The starting design was an antibody Fv modelled against an ArsR-type helix-turn-helix domain.

Target: MNTCCKNNEKNYLKIEKSVDLLKAISEPNRLRILCTLSKDKICVCELAEKIGIPQNLMSFHLKTLHEVGILEKKREGNNIYYVIAKKWNKKIENIFQFLDIK

Starting design: VH: EVQLQESGPSLVKPSQTLSLTCSVTGDSITYGYWNWIRKFPGNKLEYMGYIDYDGDTNYNPSLKSRISITRDTSKNQYYLQLNSVTTEDTATYYCARLFTGLGTSYWGQGTTLTVSS VL: DVLMTQTPLSLPVSLGDQASISCRSSQSLLLSEDLNLLEWYLQKPGQSPKLLIYKASKRASGVPDRFSGSGSGTDFTLKISRVEAEDLGVYYCFQALEDPYTFGAGTKLELK

The two are predicted to dock like this:
């Protein structure tokens, strides 16, 4: 049975992507954003107010989570929302269980 | 390892359109932000723009409406078009994947494109 | 556009010297307490740019600890405590807070 840390091209790529993911979620406001979005559909301005940070900082955090593929943009009329990508829902739930959040 | 490689012509005549391809291996362009940057003679760097994985673009206003960034996810490639070029567009062009808040960046080797008659 | 002013533009050194490069932005890059969206890149001859410092003071993976970044708001400094031959090239500061993203003009670190 091969280990997940065996040095080969596939394992190296998976580890590298995992590091980007871990960096993207390892920030208090980004964890709060993910927790909030797992429960509610909220526009950016309401999300910034609920988390208690300025909108430009919220936009930075949302862009960070979007860059790694955890969030998707959804368009509703002229409004843009961020939602947790469907393929990431279970992974995010598992992370919160690991961290004892919720 | 994520690798990016620029390709295209090395010479373009004034008033024509330059077209470059960035080929990506080791990662999929179906997520992330995919950037173009150029370096002029004299070492000045200019950020040109990006395309994200939803297909939305963001362009440097200095390039006005001359720039277009597009992609082909089936080929794992993204593209730069710059219309109506002049000799001032002579530069080394880089494609790059930047994670500005995460301390990660991947750049292609760069391709030098000369605009000359 | 956020103007990024680097000084000096050319920095001749001897190996083993300490080097210091300044970058000043025309507007604040401070997004929140201790979060400055300022990066430092090095482009060695014949290579593409490589990230050295992000968030003004954090070293990218694999960057030796002789590189350090400091500063906040509009004034930033990159220091190299003991210059080695592999450190020669052009250094750029870079901001990605405001569109369009902008680079400094570069500082060429070269041997005397």

Numbering runs sequentially along each chain. The heavy chain's CDR-H1 and CDR-H2 gathered around the target's His66 and Glu67, flanked by salt bridges to Lys17 and Lys73, while CDR-H3 reached the helix bearing Asp20, Lys23 and Ala24. Leucines from the light chain's CDR-L1 lay against the target's Phe60. All structures and binding outcomes here were computed, and none was measured.

## Mutant 1: heavy 31 and 101

Swapping heavy Tyr31 to Arg and Gly101 to Gln ranked far lower than the start. Tyr31, in CDR-H1, had rested on the target's Val68, and Gly101, in CDR-H3, had grazed Phe60. The mutant could not be placed reliably, leaving the cause open.

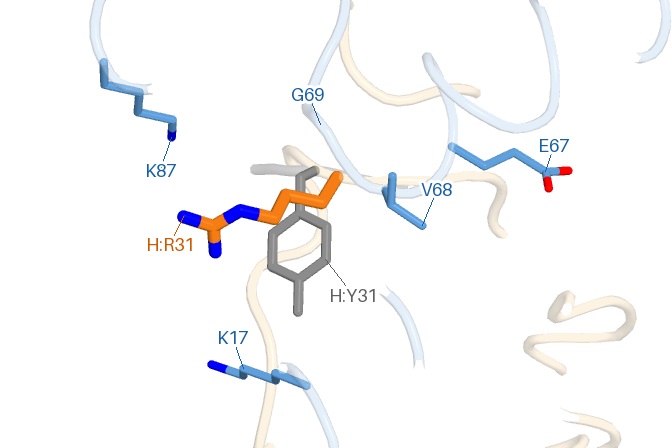
Heavy Tyr31 to Arg, overlaid on the earlier pose near Val68 and Lys87, with the old side chain gray, the new orange and target residues blue. Each close-up shows one of several predicted models, with close polar atoms joined by dashes; the text goes by what most predictions agree on, which may be fewer bonds.

## Mutant 2: heavy 53

Heavy Tyr53 to Ser raised predicted affinity and became the incumbent. The CDR-H2 tyrosine had lain against the target's His66 and Gly69, hydrogen-bonding to the Leu71 backbone. Serine bonded to His66 instead, and heavy Asp54 gained a salt bridge to Lys73. A smaller residue probably let the loop settle better.

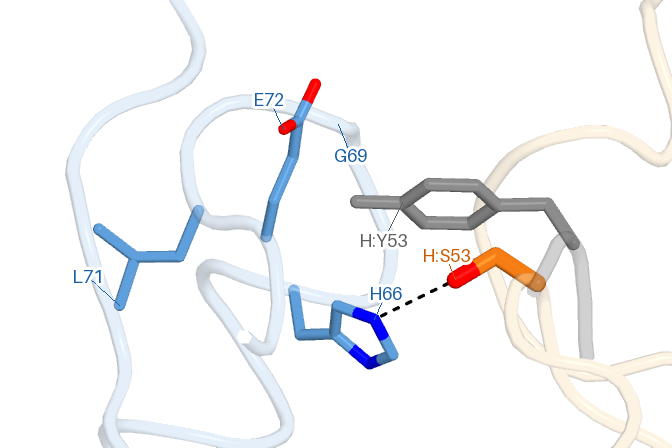
Heavy Tyr53 to Ser beside the target's His66, Gly69 and Leu71.

## Mutant 3: heavy 99 and light 35

Heavy Phe99 to Arg with light Leu35 to Phe was predicted to be very harmful. In CDR-H3, arginine traded packing on the target's Glu67 and Val68 for salt bridges to Asp20 and Glu67, while heavy Arg97 lost its bond to the Glu67 backbone. Light Phe35 kept Phe60 and added Leu57. The new charge pairs may not have repaid the lost nonpolar cover, though either swap could be responsible.

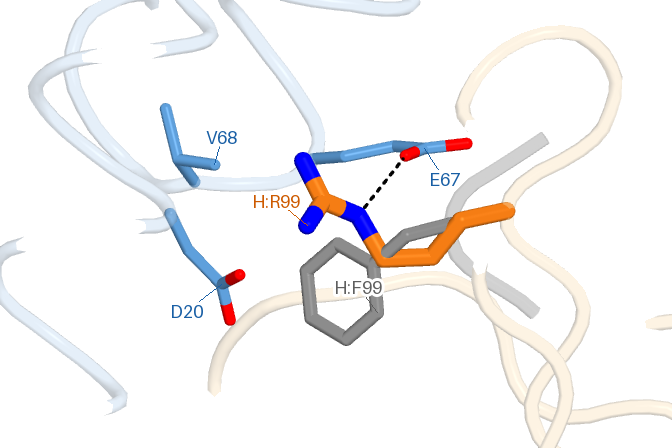
Heavy Phe99 to Arg among the target's Asp20, Glu67 and Val68.

## Mutant 4: heavy 30 and light 32

Heavy Thr30 to Asp plus light Ser32 to Ala ranked higher, and both were kept. Neither residue at heavy 30 held a steady contact, and light 32 touched the target's Leu57 before and after. Alanine plausibly suits that greasy neighbor, but the credit cannot be divided. Elsewhere, heavy Glu1 no longer sat near the like-charged Glu16, and heavy Asp54 lost its salt bridge.

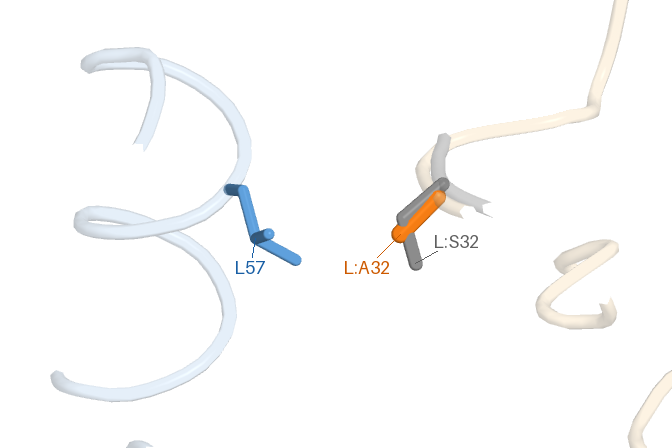
Light Ser32 to Ala next to the target's Leu57.

## Mutant 5: heavy 53 and 99

With heavy Ser53 to Asp and Phe99 to Tyr, a much weaker binder was expected. Ser53 had bonded to the target's His66, and Phe99 had covered Asp20, Glu67 and Val68. No dependable pose emerged; burying either the new charge or the new hydroxyl could have been costly.

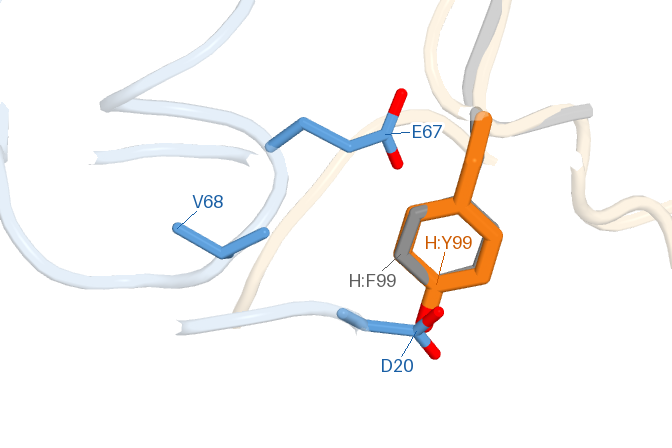
Heavy Phe99 to Tyr, overlaid on the earlier pose by Asp20, Glu67 and Val68.

## Mutant 6: heavy 100 and light 31

Predicted affinity was lower for heavy Thr100 to Val with light Leu31 to Arg. Valine, like threonine, only brushed the target's Phe60. Arginine retained Asn56 and Leu57 but let go of Phe60, making lost hydrophobic packing the likelier explanation.

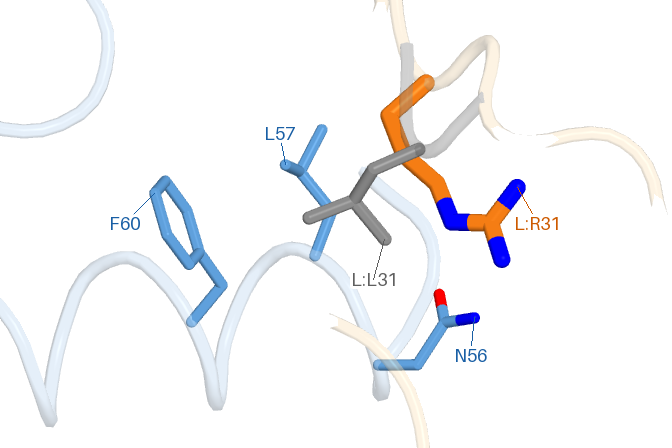
Light Leu31 to Arg near the target's Asn56, Leu57 and Phe60.

## Mutant 7: heavy 31

Heavy Tyr31 to Glu ranked far lower. In the incumbent, tyrosine lay against the target's Gly69 and Lys87 and hydrogen-bonded to the lysine. Glutamate gave no trustworthy pose, perhaps because it brought a negative charge near Glu67 while removing the ring.

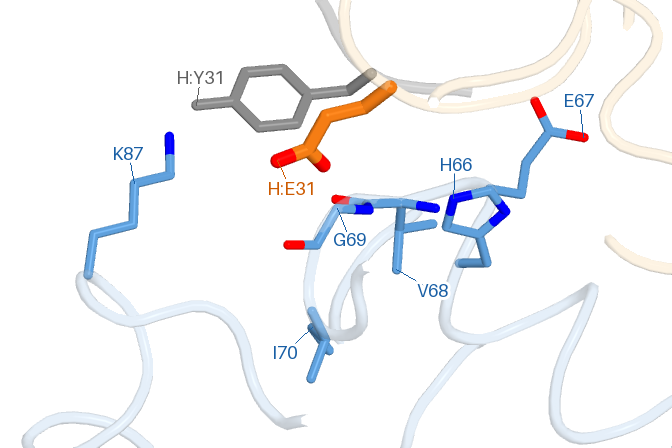
Heavy Tyr31 to Glu, overlaid on the earlier pose near Glu67, Gly69 and Lys87.

## Mutant 8: heavy 102

Trimming heavy Leu102 to Ala sharply lowered predicted affinity. This CDR-H3 leucine had nestled among the target's Lys23, Ala24 and Thr64, its backbone bonded to Lys23. Alanine could still offer that backbone, yet the pose became uncertain, suggesting that the side chain served as an anchor.

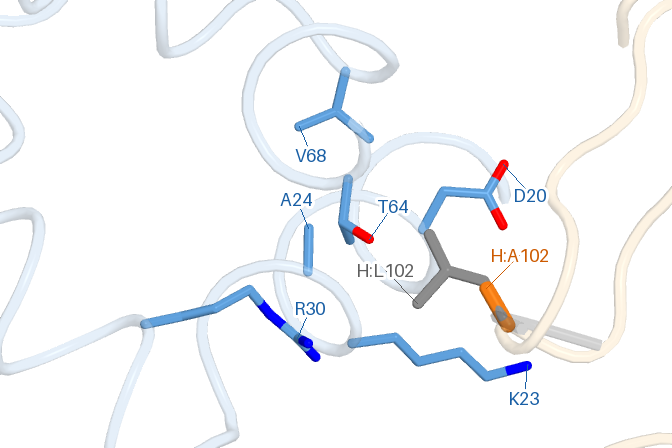
Heavy Leu102 to Ala, overlaid on the earlier pose by Lys23, Ala24 and Thr64.

## Mutant 9: heavy 31 and 54

Heavy Tyr31 to Arg with Asp54 to Ser was predicted to be harmless, ranking about level with the incumbent, which stayed. Arginine kept the target's Gly69 but faced Lys87 with like charge. Serine largely gave up aspartate's hold on His66 and Lys73. Arg31 was thus tolerable here, which casts suspicion on Gln101 in the first mutant, although the backgrounds differed.

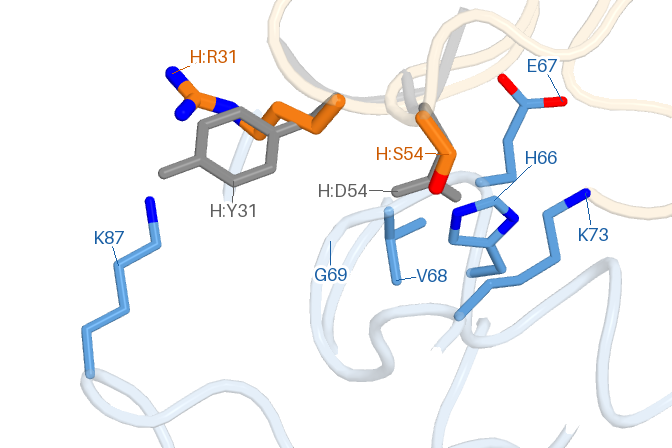
Heavy Tyr31 to Arg and Asp54 to Ser, with the target's His66, Gly69, Lys73 and Lys87.

## Mutant 10: heavy 26 and 102

Heavy Gly26 to Ser and Leu102 to Arg together ranked far lower. Gly26, in CDR-H1, had only skirted the target's Leu13 and Lys17. The placement was unreliable, but a charge in leucine's niche beside Lys23 and Ala24 seemed the likelier problem, given the alanine result.

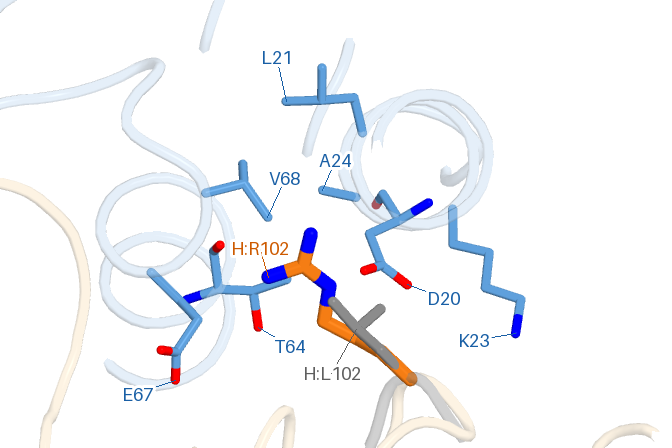
Heavy Leu102 to Arg, overlaid on the earlier pose among Lys23, Ala24 and Thr64.

## Mutant 11: light 37

Light Leu37 to Phe was expected to make a far weaker binder. Both side chains met the target's Phe60, so the contacts did not explain the drop. The ring may have been too bulky for this part of CDR-L1.

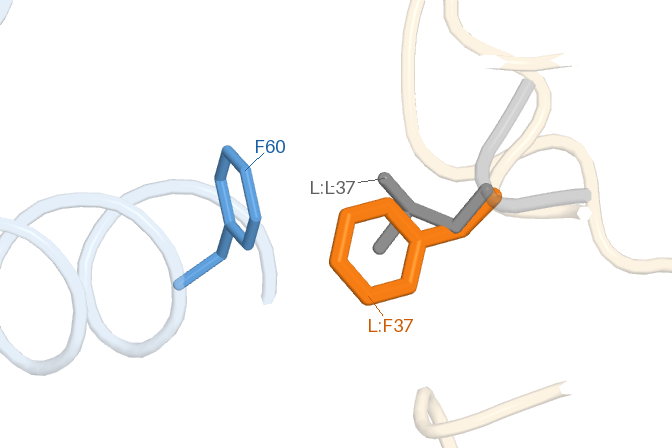
Light Leu37 to Phe against the target's Phe60.

## Mutant 12: heavy 100

Heavy Thr100 to Ile was predicted to be helpful and became the incumbent. Threonine had skimmed only the target's Phe60; isoleucine also came lightly against Thr64 and Glu67, and light Tyr101 gained a hydrogen bond to Lys63. The longer nonpolar side chain may have filled spare room along this helix.

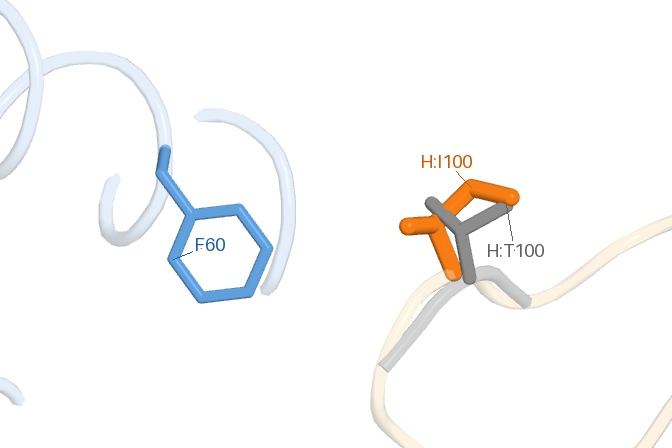
Heavy Thr100 to Ile near the target's Phe60.

## Mutant 13: heavy 33 and 104

Predicted affinity fell steeply with heavy Tyr33 to Asp and Thr104 to Asp. Asp33, in CDR-H1, gained a salt bridge to the target's Lys63 but lost tyrosine's packing along Lys63, His66 and Glu67, and sat close to the Glu67 carboxylate. Asp104, in CDR-H3, replaced a hydrogen bond to Asp20 with another like-charge encounter. Repulsion and lost packing probably both contributed.

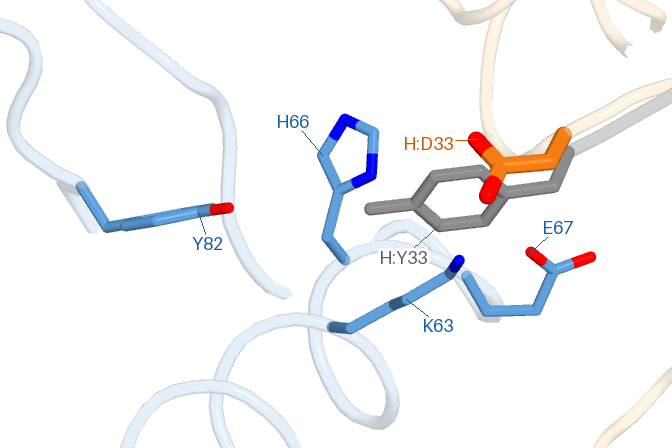
Heavy Tyr33 to Asp beside the target's Lys63, His66 and Glu67.

## Mutant 14: light 98

Light Glu98 to Gln left predicted affinity essentially unchanged and was not kept. Neither side chain at this CDR-L3 position engaged the target consistently, so its charge apparently mattered little.

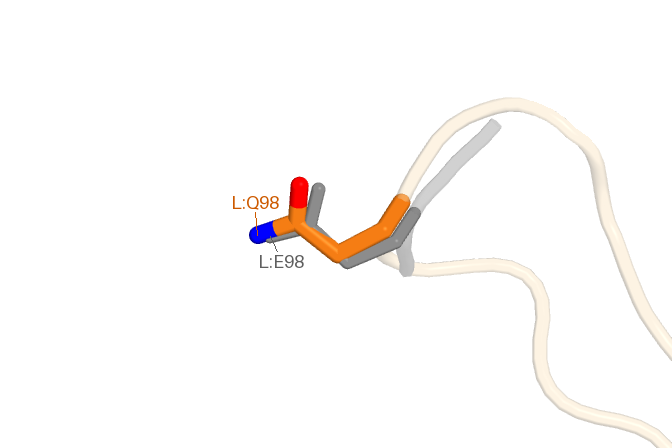
Light Glu98 to Gln, with no target residue close enough to draw.

## Mutant 15: light 31 and 37

The pairing of light Leu31 to Lys and Leu37 to Gly ranked lower. Lysine held only the target's Leu57, giving up Asn56 and Phe60, and glycine lost Phe60 too. Heavy Ile100 and light Leu97 picked up contact with that ring, which may have softened the loss.

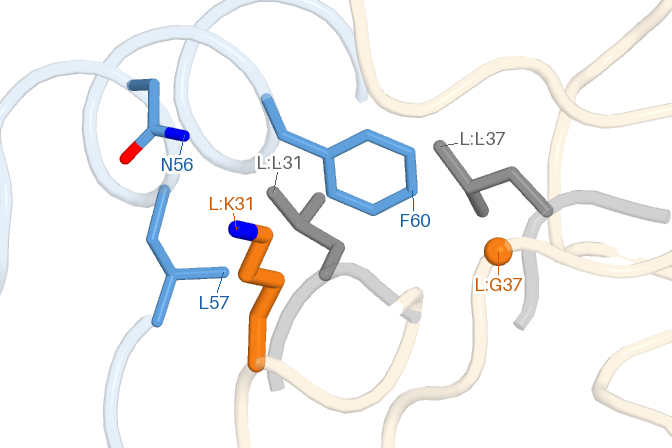
Light Leu31 to Lys and Leu37 to Gly around the target's Asn56, Leu57 and Phe60.

## Mutant 16: heavy 53 and 54

Heavy Ser53 to Gly with Asp54 to Leu was expected to be a stronger binder and took over as incumbent. Gly53 bonded to the target's His66 through its backbone, as heavy Gly32 now did, while heavy Tyr33 lost its bond there. Leu54 extended aspartate's contact with Lys73 to Arg75, on the target's strand. Leucine can lie along the aliphatic stems of such residues, and glycine may have allowed a closer approach; neither was tested alone.

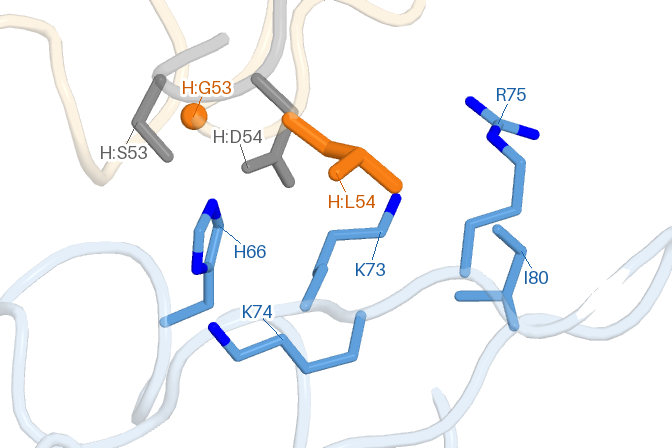
Heavy Ser53 to Gly and Asp54 to Leu by the target's His66, Lys73 and Arg75.

## Mutant 17: heavy 33

Heavy Tyr33 to Gln was predicted to be harmful. The backbone bond to the target's Glu67 survived, but the packing across Lys63, His66 and Glu67 vanished, and a new salt bridge from heavy Asp56 to Lys73 did not compensate. As with aspartate, losing the ring appeared costly.

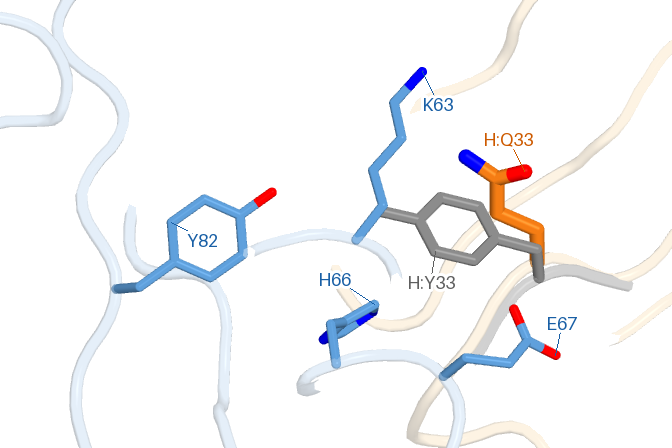
Heavy Tyr33 to Gln beside the target's Lys63, His66 and Glu67.

## The final design

Mutant 16 was the best overall, ranking far higher than the start, with a confidently predicted interface. It carried heavy Thr30 to Asp, Tyr53 to Gly, Asp54 to Leu and Thr100 to Ile, plus light Ser32 to Ala.

Final design: VH: EVQLQESGPSLVKPSQTLSLTCSVTGDSIDYGYWNWIRKFPGNKLEYMGYIDGLGDTNYNPSLKSRISITRDTSKNQYYLQLNSVTTEDTATYYCARLFIGLGTSYWGQGTTLTVSS VL: DVLMTQTPLSLPVSLGDQASISCRSSQSLLLAEDLNLLEWYLQKPGQSPKLLIYKASKRASGVPDRFSGSGSGTDFTLKISRVEAEDLGVYYCFQALEDPYTFGAGTKLELK

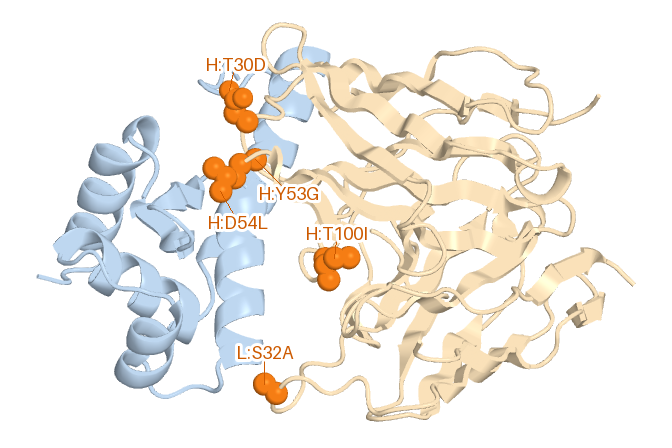
The final complex, target pale blue and binder pale orange, with side chains that differ from the start as orange spheres.

The predictions favored nonpolar packing on the target's helices: leucine at heavy 102 against Lys23, Ala24 and Thr64, tyrosine at heavy 33 across Lys63, His66 and Glu67, and leucines at light 31 and 37 on Phe60. They also favored isoleucine at heavy 100 and a small, neutral residue at heavy 53 beside His66. On evidence from paired swaps only, heavy 99 suited phenylalanine, heavy 54 leucine and heavy 104 threonine facing Asp20. In the final model, heavy Asp27, Asp52 and Asp56 paired with the target's Lys17, Lys73 and Arg75, and heavy Arg97 with Glu67, though none of these was varied.

The changes to avoid, by the same predictions, were acids at heavy 31, 33 or 104 near the target's Glu67 and Asp20, shrinking or charging heavy 102, an aromatic ring at light 37, and trading well-packed side chains for salt bridges.